# Side-chain changes in a minibinder against a LytTR-type domain

The surface covered by this 93-residue minibinder combined hydrophobic side chains on β-strands with neighbouring loop and helix residues, some of them charged. It belonged to the HTH LytTR-type domain-containing protein of Halalkalibacterium halodurans. Nothing here was measured: all structures and outcomes were computed.

Target sequence: MKIPAVDSKGNVTLIDHEDILYIVTKIEKVYIHTADEACTPVRTLKEFESLLAQYGFERLDKSNVTNIGQIKYFDRRRRVAYFDKDKKGKWVGVSRRNMQKIRDQWFY

Starting binder: QNYSYNMSEENFEELLKQLEEVGSQPFNESTYLQLSLAFEVLVKSAKNEKQAKRILKKMKKVFPPKDIKKAKKYMKKVLKKKGIDDVDYILDQ

Folding the sequences together gives this model.
């Protein structure tokens, strides 16, 4: 499925859901994050939760909807999920009540 | 609010194809969200009468009949603000 969003240049781009790492709300704005970019969507976080649930996206706290299949490392102590093996890239927080949505595997 | 988007012709064609593909699936909340998202972006991105007519045709095929009147009203508002000619004529087809 292709998700229309506005890229950093102000043009509409189509993002494959498989390339989406997570969607986050910051200061009442919603952002779609891929590996290399952050795009502005045209829908709310709740709408994206409903739209992407069929593709394995989960809400991991109040402010994100995350592609579980893209998580490479999970720091249980800090409750932080990373999308790269080196933990140098993008990340999302996981609330305590949502910890059960993370499988019993983590990566360094 | 921003009532105009810039989108390549290639991406317009792909999104229009996706609108039709989603419309052939069983109707539920997820498919409705997909249809409404694609429709809104297509209408805001339409550059001319030809594209507007194609959006209208697909929308009438895939949206529930109860929503067609509201969708036409939305198209009229946005396309007129974008300066597209003959909007009333297009929507009466």
């Amino acid at each position: 499925m292709k998700i229309p969003a506005v890229d950093s240049k102000g043009n509409v781009t189509l993002i494959d859901h498989e390339d989406i790492l997570y969607i986050v709300t910051k200061i009442e704005k919603v952002y779609i994050h891929t590996a290399d970019e952050a795009c502005t969507p045209v829908r709310t976080l709740k709408e994206f939760e409903s739209l992407l649930a069929q593709y394995g996206f989960e809400r991991l706290d109040k402010s994100n909807v995350t592609n579980i299949g893209q998580i490479k490392y999970f720091d249980r102590r800090r409750r932080v999920a990373y999308f790269d093996k080196d933990k140098k890239g993008k990340w999302v927080g996981v609330s305590r009540r949502n910890m059960q949505k993370i499988r019993d595997q983590w990566f360094y | 609010q921003n009532y105009s988007y810039n989108m390549s012709e290639e991406n317009f064609e792909e999104l229009l194809k996706q609108l039709e593909e989603v419309g052939s699936q069983p109707f539920n909340e997820s498919t409705y969200l997909q249809l409404s998202l694609a429709f809104e972006v297509l209408v805001k991105s339409a550059k001319n009468e030809k594209q507007a007519k194609r959006i209208l045709k697909k929308m009438k095929k895939v949206f529930p009949p109860k929503d067609i009147k509201k969708a036409k009203k939305y198209m009229k508002k946005v396309l007129k603000k974008k300066g597209i000619d003959d909007v009333d004529y297009i929507l009466d087809q």

In the starting design, an N-terminal loop lay against target Val12, helix 1 met target Lys2 and Leu14, and helix 2 covered target Pro4, Val42 and Arg43. A script chose the changes and applied them to the baseline, meaning the best design so far. Changed residues always belong to the binder.

## Design 1: Met7 to Ile

Set against the starting baseline, the predicted affinity of the Met7 to Ile variant came out about even. Either loop residue rested on target Val12. Elsewhere, binder Val41 reached target Val42, while helix 1 lost some packing and its salt bridge to target Lys2. Met7 stayed.

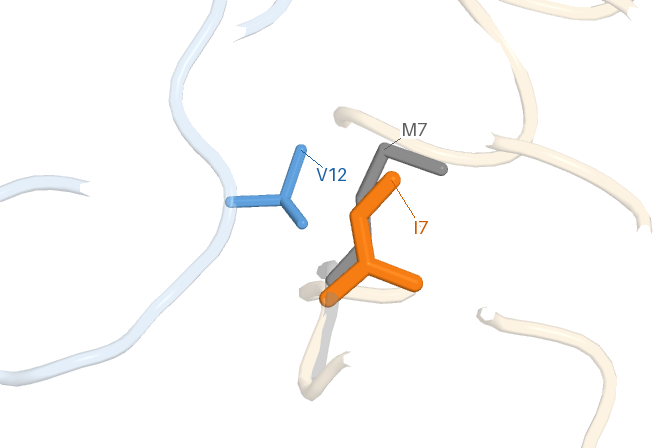
Met7 to Ile, with the old side chain in gray, the new one in orange and target Val12 in blue. Only one of the repeated predictions is pictured each time, with dashes for its possible hydrogen bonds; only those that persist from model to model count as bonds in the text.

## Design 2: Leu37 to Trp and Ser45 to Thr

Introducing Leu37 to Trp and Ser45 to Thr, both in helix 2, brought a predicted decline in binding. Leu37 had nestled against target Pro4, Val42 and Arg43, whereas Ser45 only grazed target Val12. The variant could not be placed reliably and was dropped. Crowding by tryptophan was plausible, but neither change was tested alone.

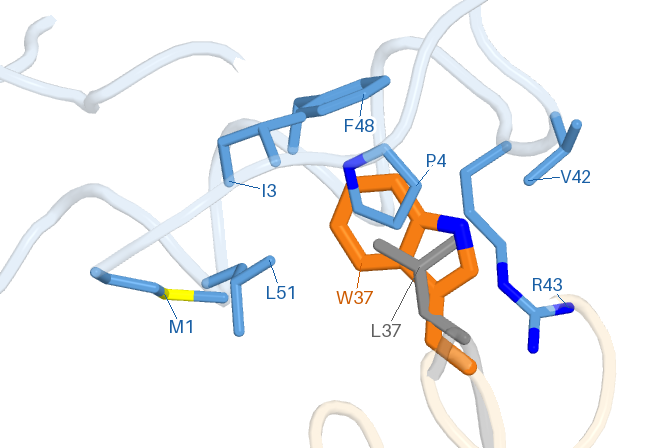
Leu37 to Trp among target residues including Pro4, Val42 and Arg43.

## Design 3: Leu15 to Val

The model said Leu15 to Val weakened the interface. In helix 1, leucine had leaned on target Leu14. Valine is shorter and less suited to helices, either of which may have mattered, though its complex was too uncertain to inspect. Leu15 remained.

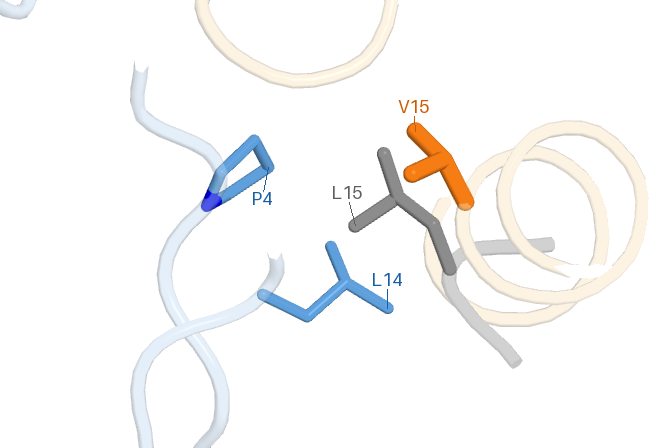
Leu15 to Val with target Pro4 and Leu14.

## Design 4: Glu14 to Asn and Leu37 to Phe

With Glu14 to Asn and Leu37 to Phe, the variant was predicted to be a weaker binder than the baseline. No dependable arrangement emerged. Neutral asparagine could not reproduce the salt bridge from Glu14 to target Lys2, and phenylalanine put a rigid ring where leucine had fitted. Their effects could not be separated, and neither was kept.

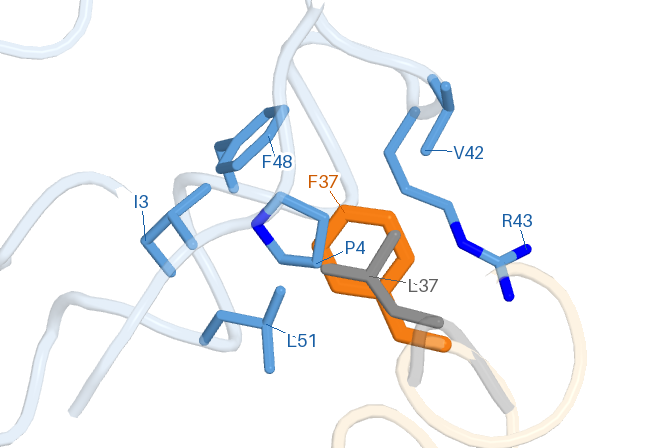
Leu37 to Phe near target Pro4, Val42, Arg43 and Phe48.

## Design 5: Val41 to Leu

After Val41 to Leu, the computed affinity was lower. This helix 2 valine had sat against target Pro4 and Val12, and the leucine variant found no well-defined position on the target. The space may have been too tight for a longer side chain. Val41 was retained.

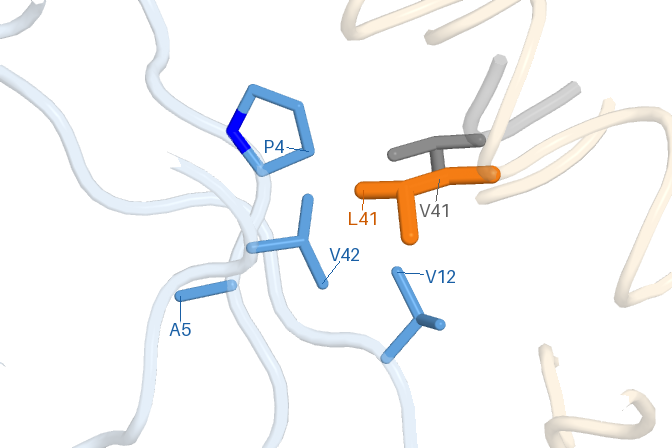
Val41 to Leu with target Pro4, Ala5, Val12 and Val42.

## Design 6: Glu14 to Pro

Glu14 to Pro made the modelled interaction neither stronger nor weaker. Glutamate had touched target Lys2 and Leu14 and paired with the lysine's charge, while proline merely brushed Leu14. The salt bridge therefore appeared dispensable, as ion pairs exposed to water often are. The baseline stood.

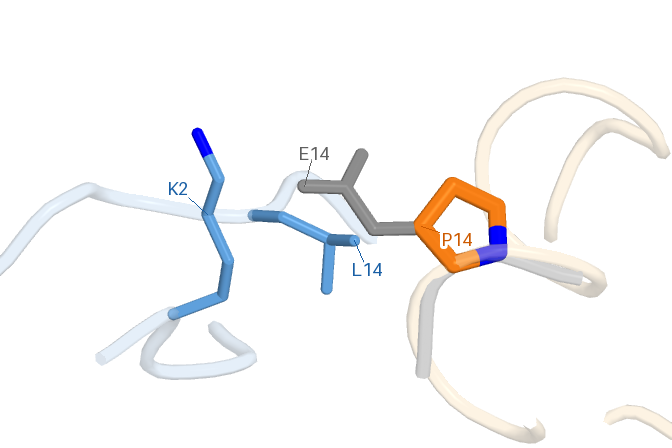
Glu14 to Pro beside target Lys2 and Leu14.

## Design 7: Asn6 to Gln

The predicted affinity of the Asn6 to Gln variant came out level with the baseline. Both loop residues made a backbone-to-backbone hydrogen bond with target Val12. Such a bond uses no side-chain atoms, which probably explained the tolerance. Asn6 stayed.

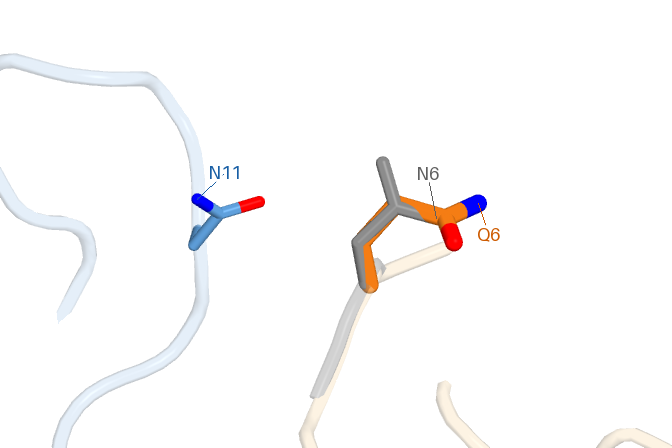
Asn6 to Gln beside target Asn11.

## Design 8: Leu37 to Met

Introducing Leu37 to Met gave an improvement in predicted binding. Methionine kept the contacts with target Pro4, Val42 and Arg43, and nearby binder Val41 now also touched target Val42. An unbranched, flexible hydrophobic chain may have let helix 2 settle more comfortably. This design became the baseline.

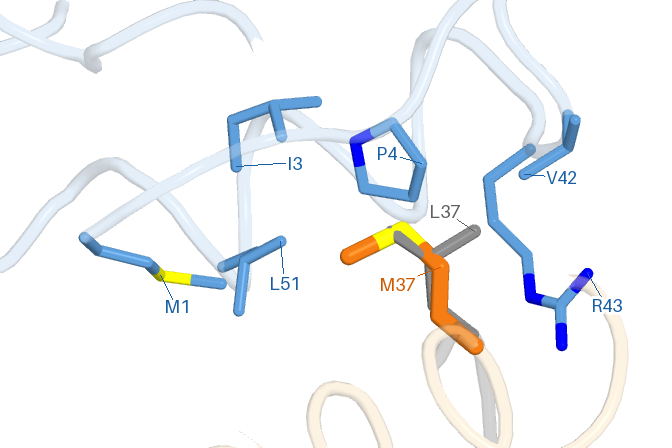
Leu37 to Met among target residues including Pro4, Val42 and Arg43.

## Design 9: Asn11 to Ile

According to the model, Asn11 to Ile left the interface about as strong as before. In helix 1, isoleucine kept asparagine's contact with target Leu14 and added target Val12. Binder Leu15 and Ser36 also gained contacts, but binder Glu14 and Gln18 stopped packing against target Lys2, perhaps cancelling the gains. The baseline was unchanged.

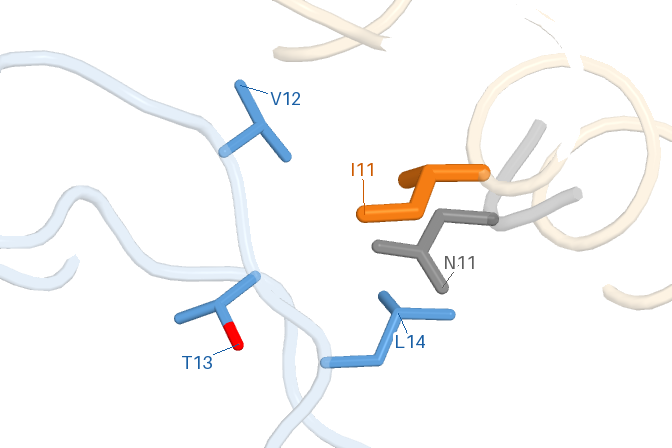
Asn11 to Ile with target Val12, Thr13 and Leu14.

## Design 10: Met7 to Arg and Leu15 to Glu

Versus the baseline, the variant with Met7 to Arg and Leu15 to Glu was expected to be the weaker binder. Two hydrophobic residues became charged, and the binder shifted. Arg7 only skimmed target Asn11 and Val12, while Glu15 left target Leu14 and hydrogen-bonded to the backbone of Val12. Binder Asn6 lost its own bond to that backbone, and binder Tyr5 lost its packing. Displacement of the loop may have been the cost of the pair, which was discarded.

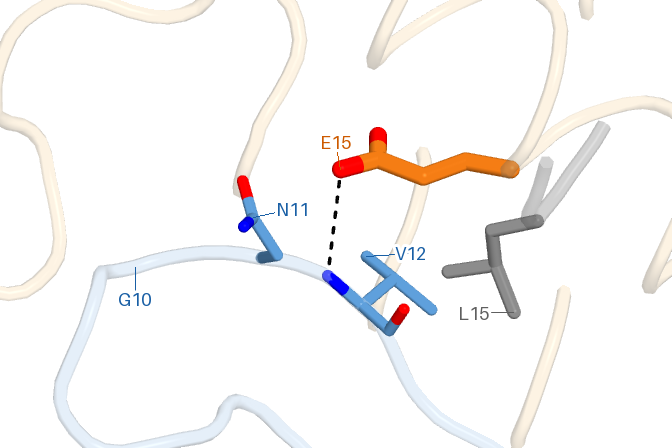
Leu15 to Glu with target Gly10, Asn11 and Val12, the old binder overlaid on the new pose.

## Design 11: Met37 to Phe and Glu40 to Pro

After Met37 to Phe and Glu40 to Pro, the predicted affinity was far lower, and no trustworthy complex was obtained. Besides replacing the well-packed methionine, the pair removed the salt bridge from Glu40 to target Arg43 and put a helix-breaking residue in helix 2. Neither change was kept.

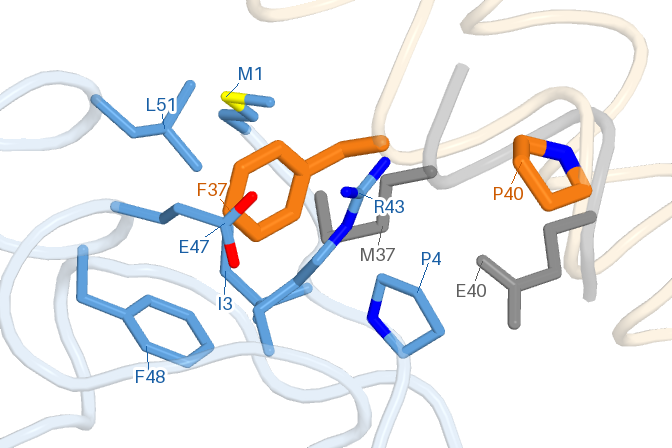
Met37 to Phe and Glu40 to Pro near target Pro4, Arg43, Glu47 and Phe48.

## Design 12: Met37 to Phe

Relative to the baseline, Met37 to Phe alone made the computed interaction far weaker. The binder's placement was again unresolved, so the proline had not been needed for a large loss. A flat, rigid ring apparently fitted poorly against target Pro4, Val42 and Arg43. Met37 stayed.

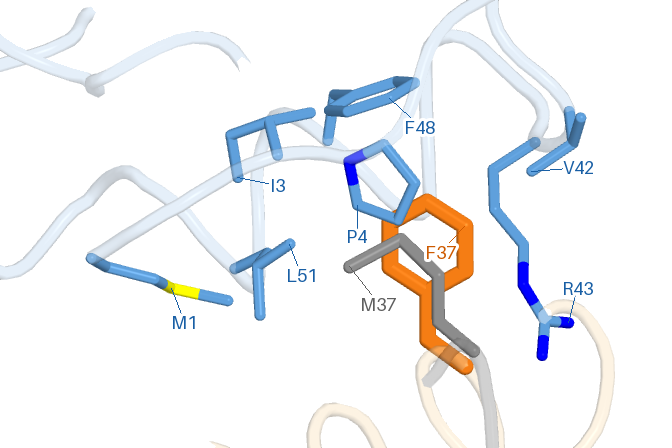
Met37 to Phe near target Pro4, Val42, Arg43 and Phe48.

## Design 13: Tyr5 to Trp

The modelled affinity of the Tyr5 to Trp variant came out roughly even. In the loop, tryptophan preserved tyrosine's packing against target Val12 and Val42 and reached target Val6, while binder Ser36 gained a hydrogen bond to target Arg43. The added contacts brought no evident benefit, and the change was not adopted.

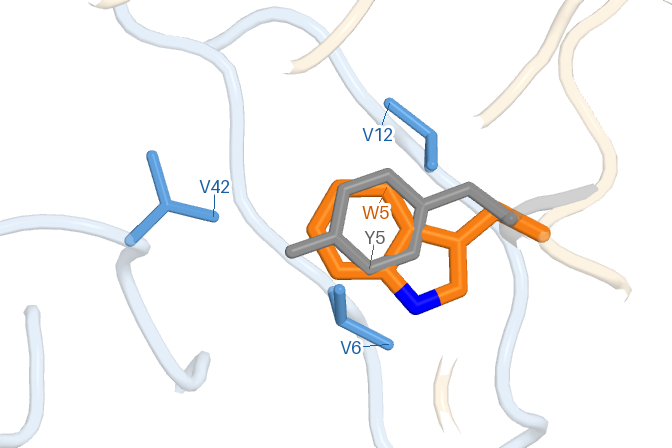
Tyr5 to Trp with target Val6, Val12 and Val42.

## Design 14: Tyr5 to Phe

Introducing Tyr5 to Phe produced a large improvement in predicted binding. Phenylalanine touched the same target valines as tryptophan had. Binder Leu33 and Ser36 gained contacts with target Arg43, although binder Met37 lost target Val42.

Contacts alone did not explain the gap between the rings. Phenylalanine lacks both tyrosine's hydroxyl and tryptophan's bulk and polar NH, so it may have suited this nonpolar patch best. The new baseline carried Phe5 and Met37.

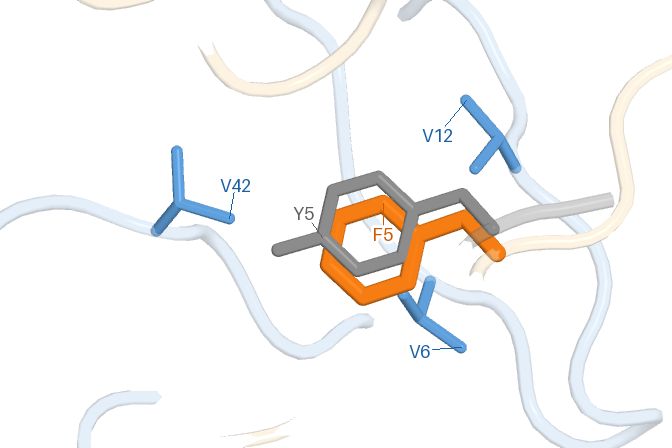
Tyr5 to Phe with target Val6, Val12 and Val42.

## Design 15: Tyr3 to Asp

The model indicated that Tyr3 to Asp weakened the interface. Neither loop residue made lasting contact with the target, so the contacts offered no explanation. An indirect effect through loop shape or charge was possible. Tyr3 remained.

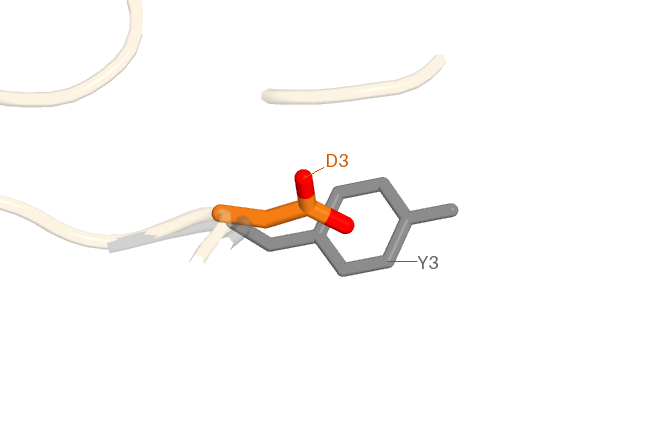
Tyr3 to Asp, with no target residue near enough to draw.

## Design 16: Met37 to His

The Met37 to His variant was predicted to be much the weaker binder. In this baseline, methionine lay against target Pro4, Arg43 and Phe48; with histidine, no clear binding mode emerged. A ring both rigid and polar probably matched those surroundings badly. The change was dropped.

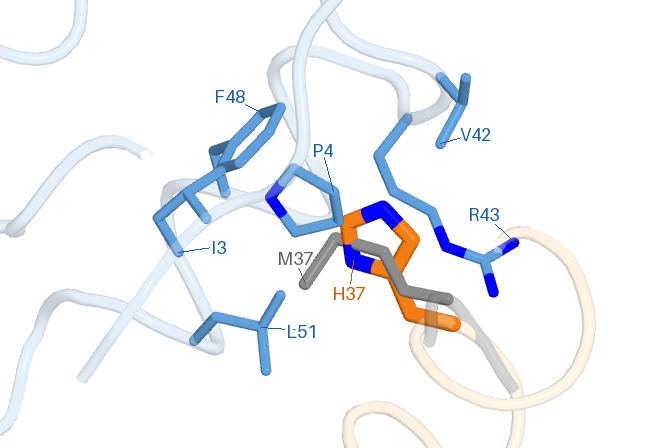
Met37 to His near target Pro4, Arg43 and Phe48.

## Design 17: Met37 to Gln

After Met37 to Gln, the computed affinity was far lower, and the complex was poorly defined. Glutamine resembles methionine in length and flexibility but ends in an amide that is costly to take out of water. The site thus seemed to require nonpolar character as well as shape. Met37 was retained.

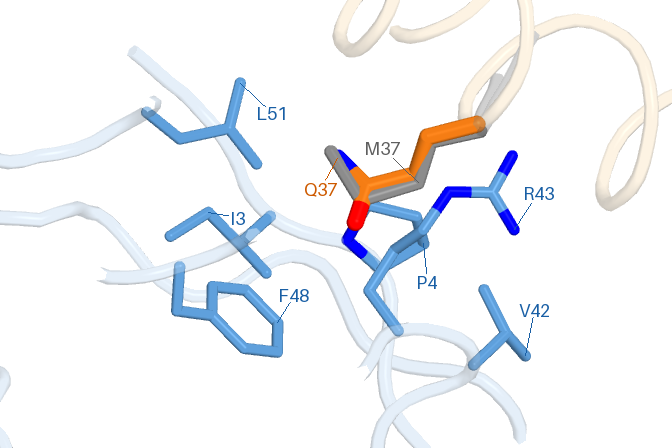
Met37 to Gln near target Pro4, Arg43 and Phe48.

## Design 18: Met7 to Tyr

Met7 to Tyr made the predicted interaction far weaker. Methionine had rested on target Val12, but the variant's contacts could not be established. Since isoleucine had been tolerated in an earlier baseline, tyrosine's bulk or hydroxyl was the likely difficulty. Met7 stayed.

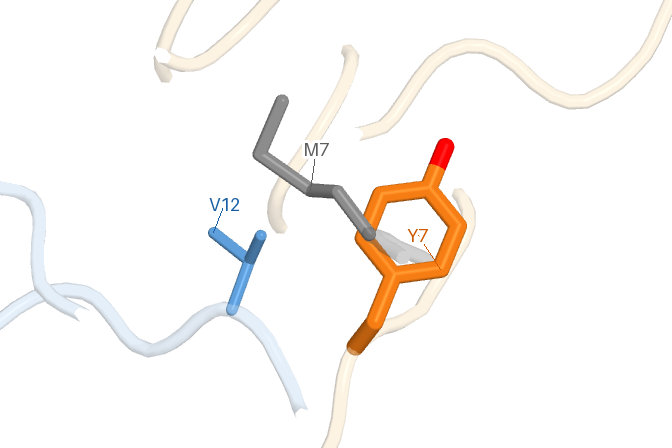
Met7 to Tyr beside target Val12.

## Design 19: Asn11 to Ile and Leu33 to Ile

With Asn11 to Ile and Leu33 to Ile, the predicted affinity came out ahead of the baseline. Ile11 again spanned target Val12 and Leu14. In helix 2, Ile33 kept leucine's contact with target Glu47 but gave up target Arg43. Among other adjustments, binder Glu29 hydrogen-bonded to target Ser50, binder Met37 regained target Val42, and binder Ser36 lost a hydrogen bond to target Arg43.

Ile11 alone had been neutral before Phe5 was present, and Ile33 was never tested alone, so neither could take the credit. Both were kept.

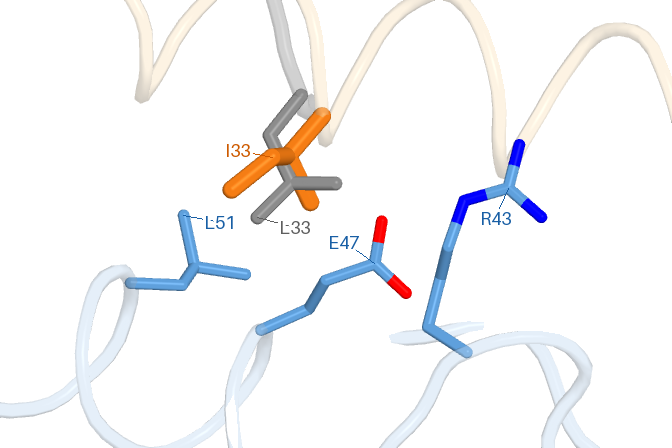
Leu33 to Ile with target Arg43, Glu47 and Leu51.

## The resulting binder

Design 19 was the best overall, carrying Tyr5 to Phe, Asn11 to Ile, Leu33 to Ile and Leu37 to Met. It was predicted to bind far better than the start, with a confidently modelled interface.

Final sequence: QNYSFNMSEEIFEELLKQLEEVGSQPFNESTYIQLSMAFEVLVKSAKNEKQAKRILKKMKKVFPPKDIKKAKKYMKKVLKKKGIDDVDYILDQ

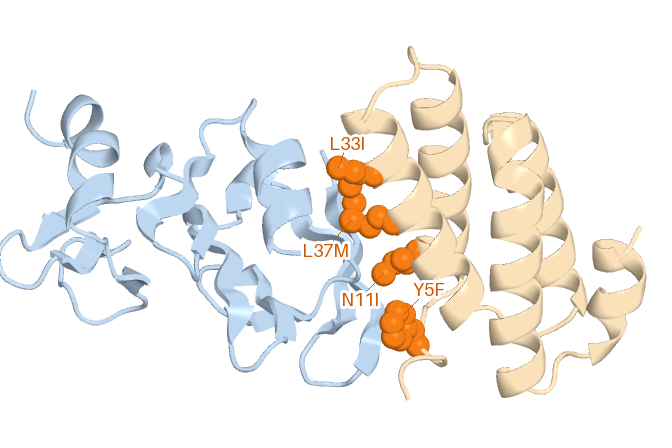
The whole final complex, with the target in pale blue, the binder in pale orange and the side chains that differ from the start as orange spheres.

## What this target wants from a binder

The predictions favored closely fitted hydrophobic side chains, above all at binder positions 5 and 37. Position 5 did best with phenylalanine against target Val6, Val12 and Val42. Position 37 did best with flexible, nonpolar methionine, which finally lay among target Ile3, Pro4, Val42, Arg43 and Phe48. Leucine served less well there, and phenylalanine, histidine and glutamine far worse.

Around these anchors, the predictions favored a binder with methionine or isoleucine at 7, leucine at 15, compact valine at 41, and isoleucines at 11 and 33 as a pair. Binder positions 6 and 14 tolerated the single changes tried. The backbone bond to target Val12 and the salt bridge from binder Glu40 to target Arg43 both persisted, though their worth was never isolated.

The predictions argued against tyrosine at 7, a shorter side chain at 15, a longer one at 41, and charges at 7 and 15 together. They also disfavored aspartate at 3, even though that position had no stable contact with the target.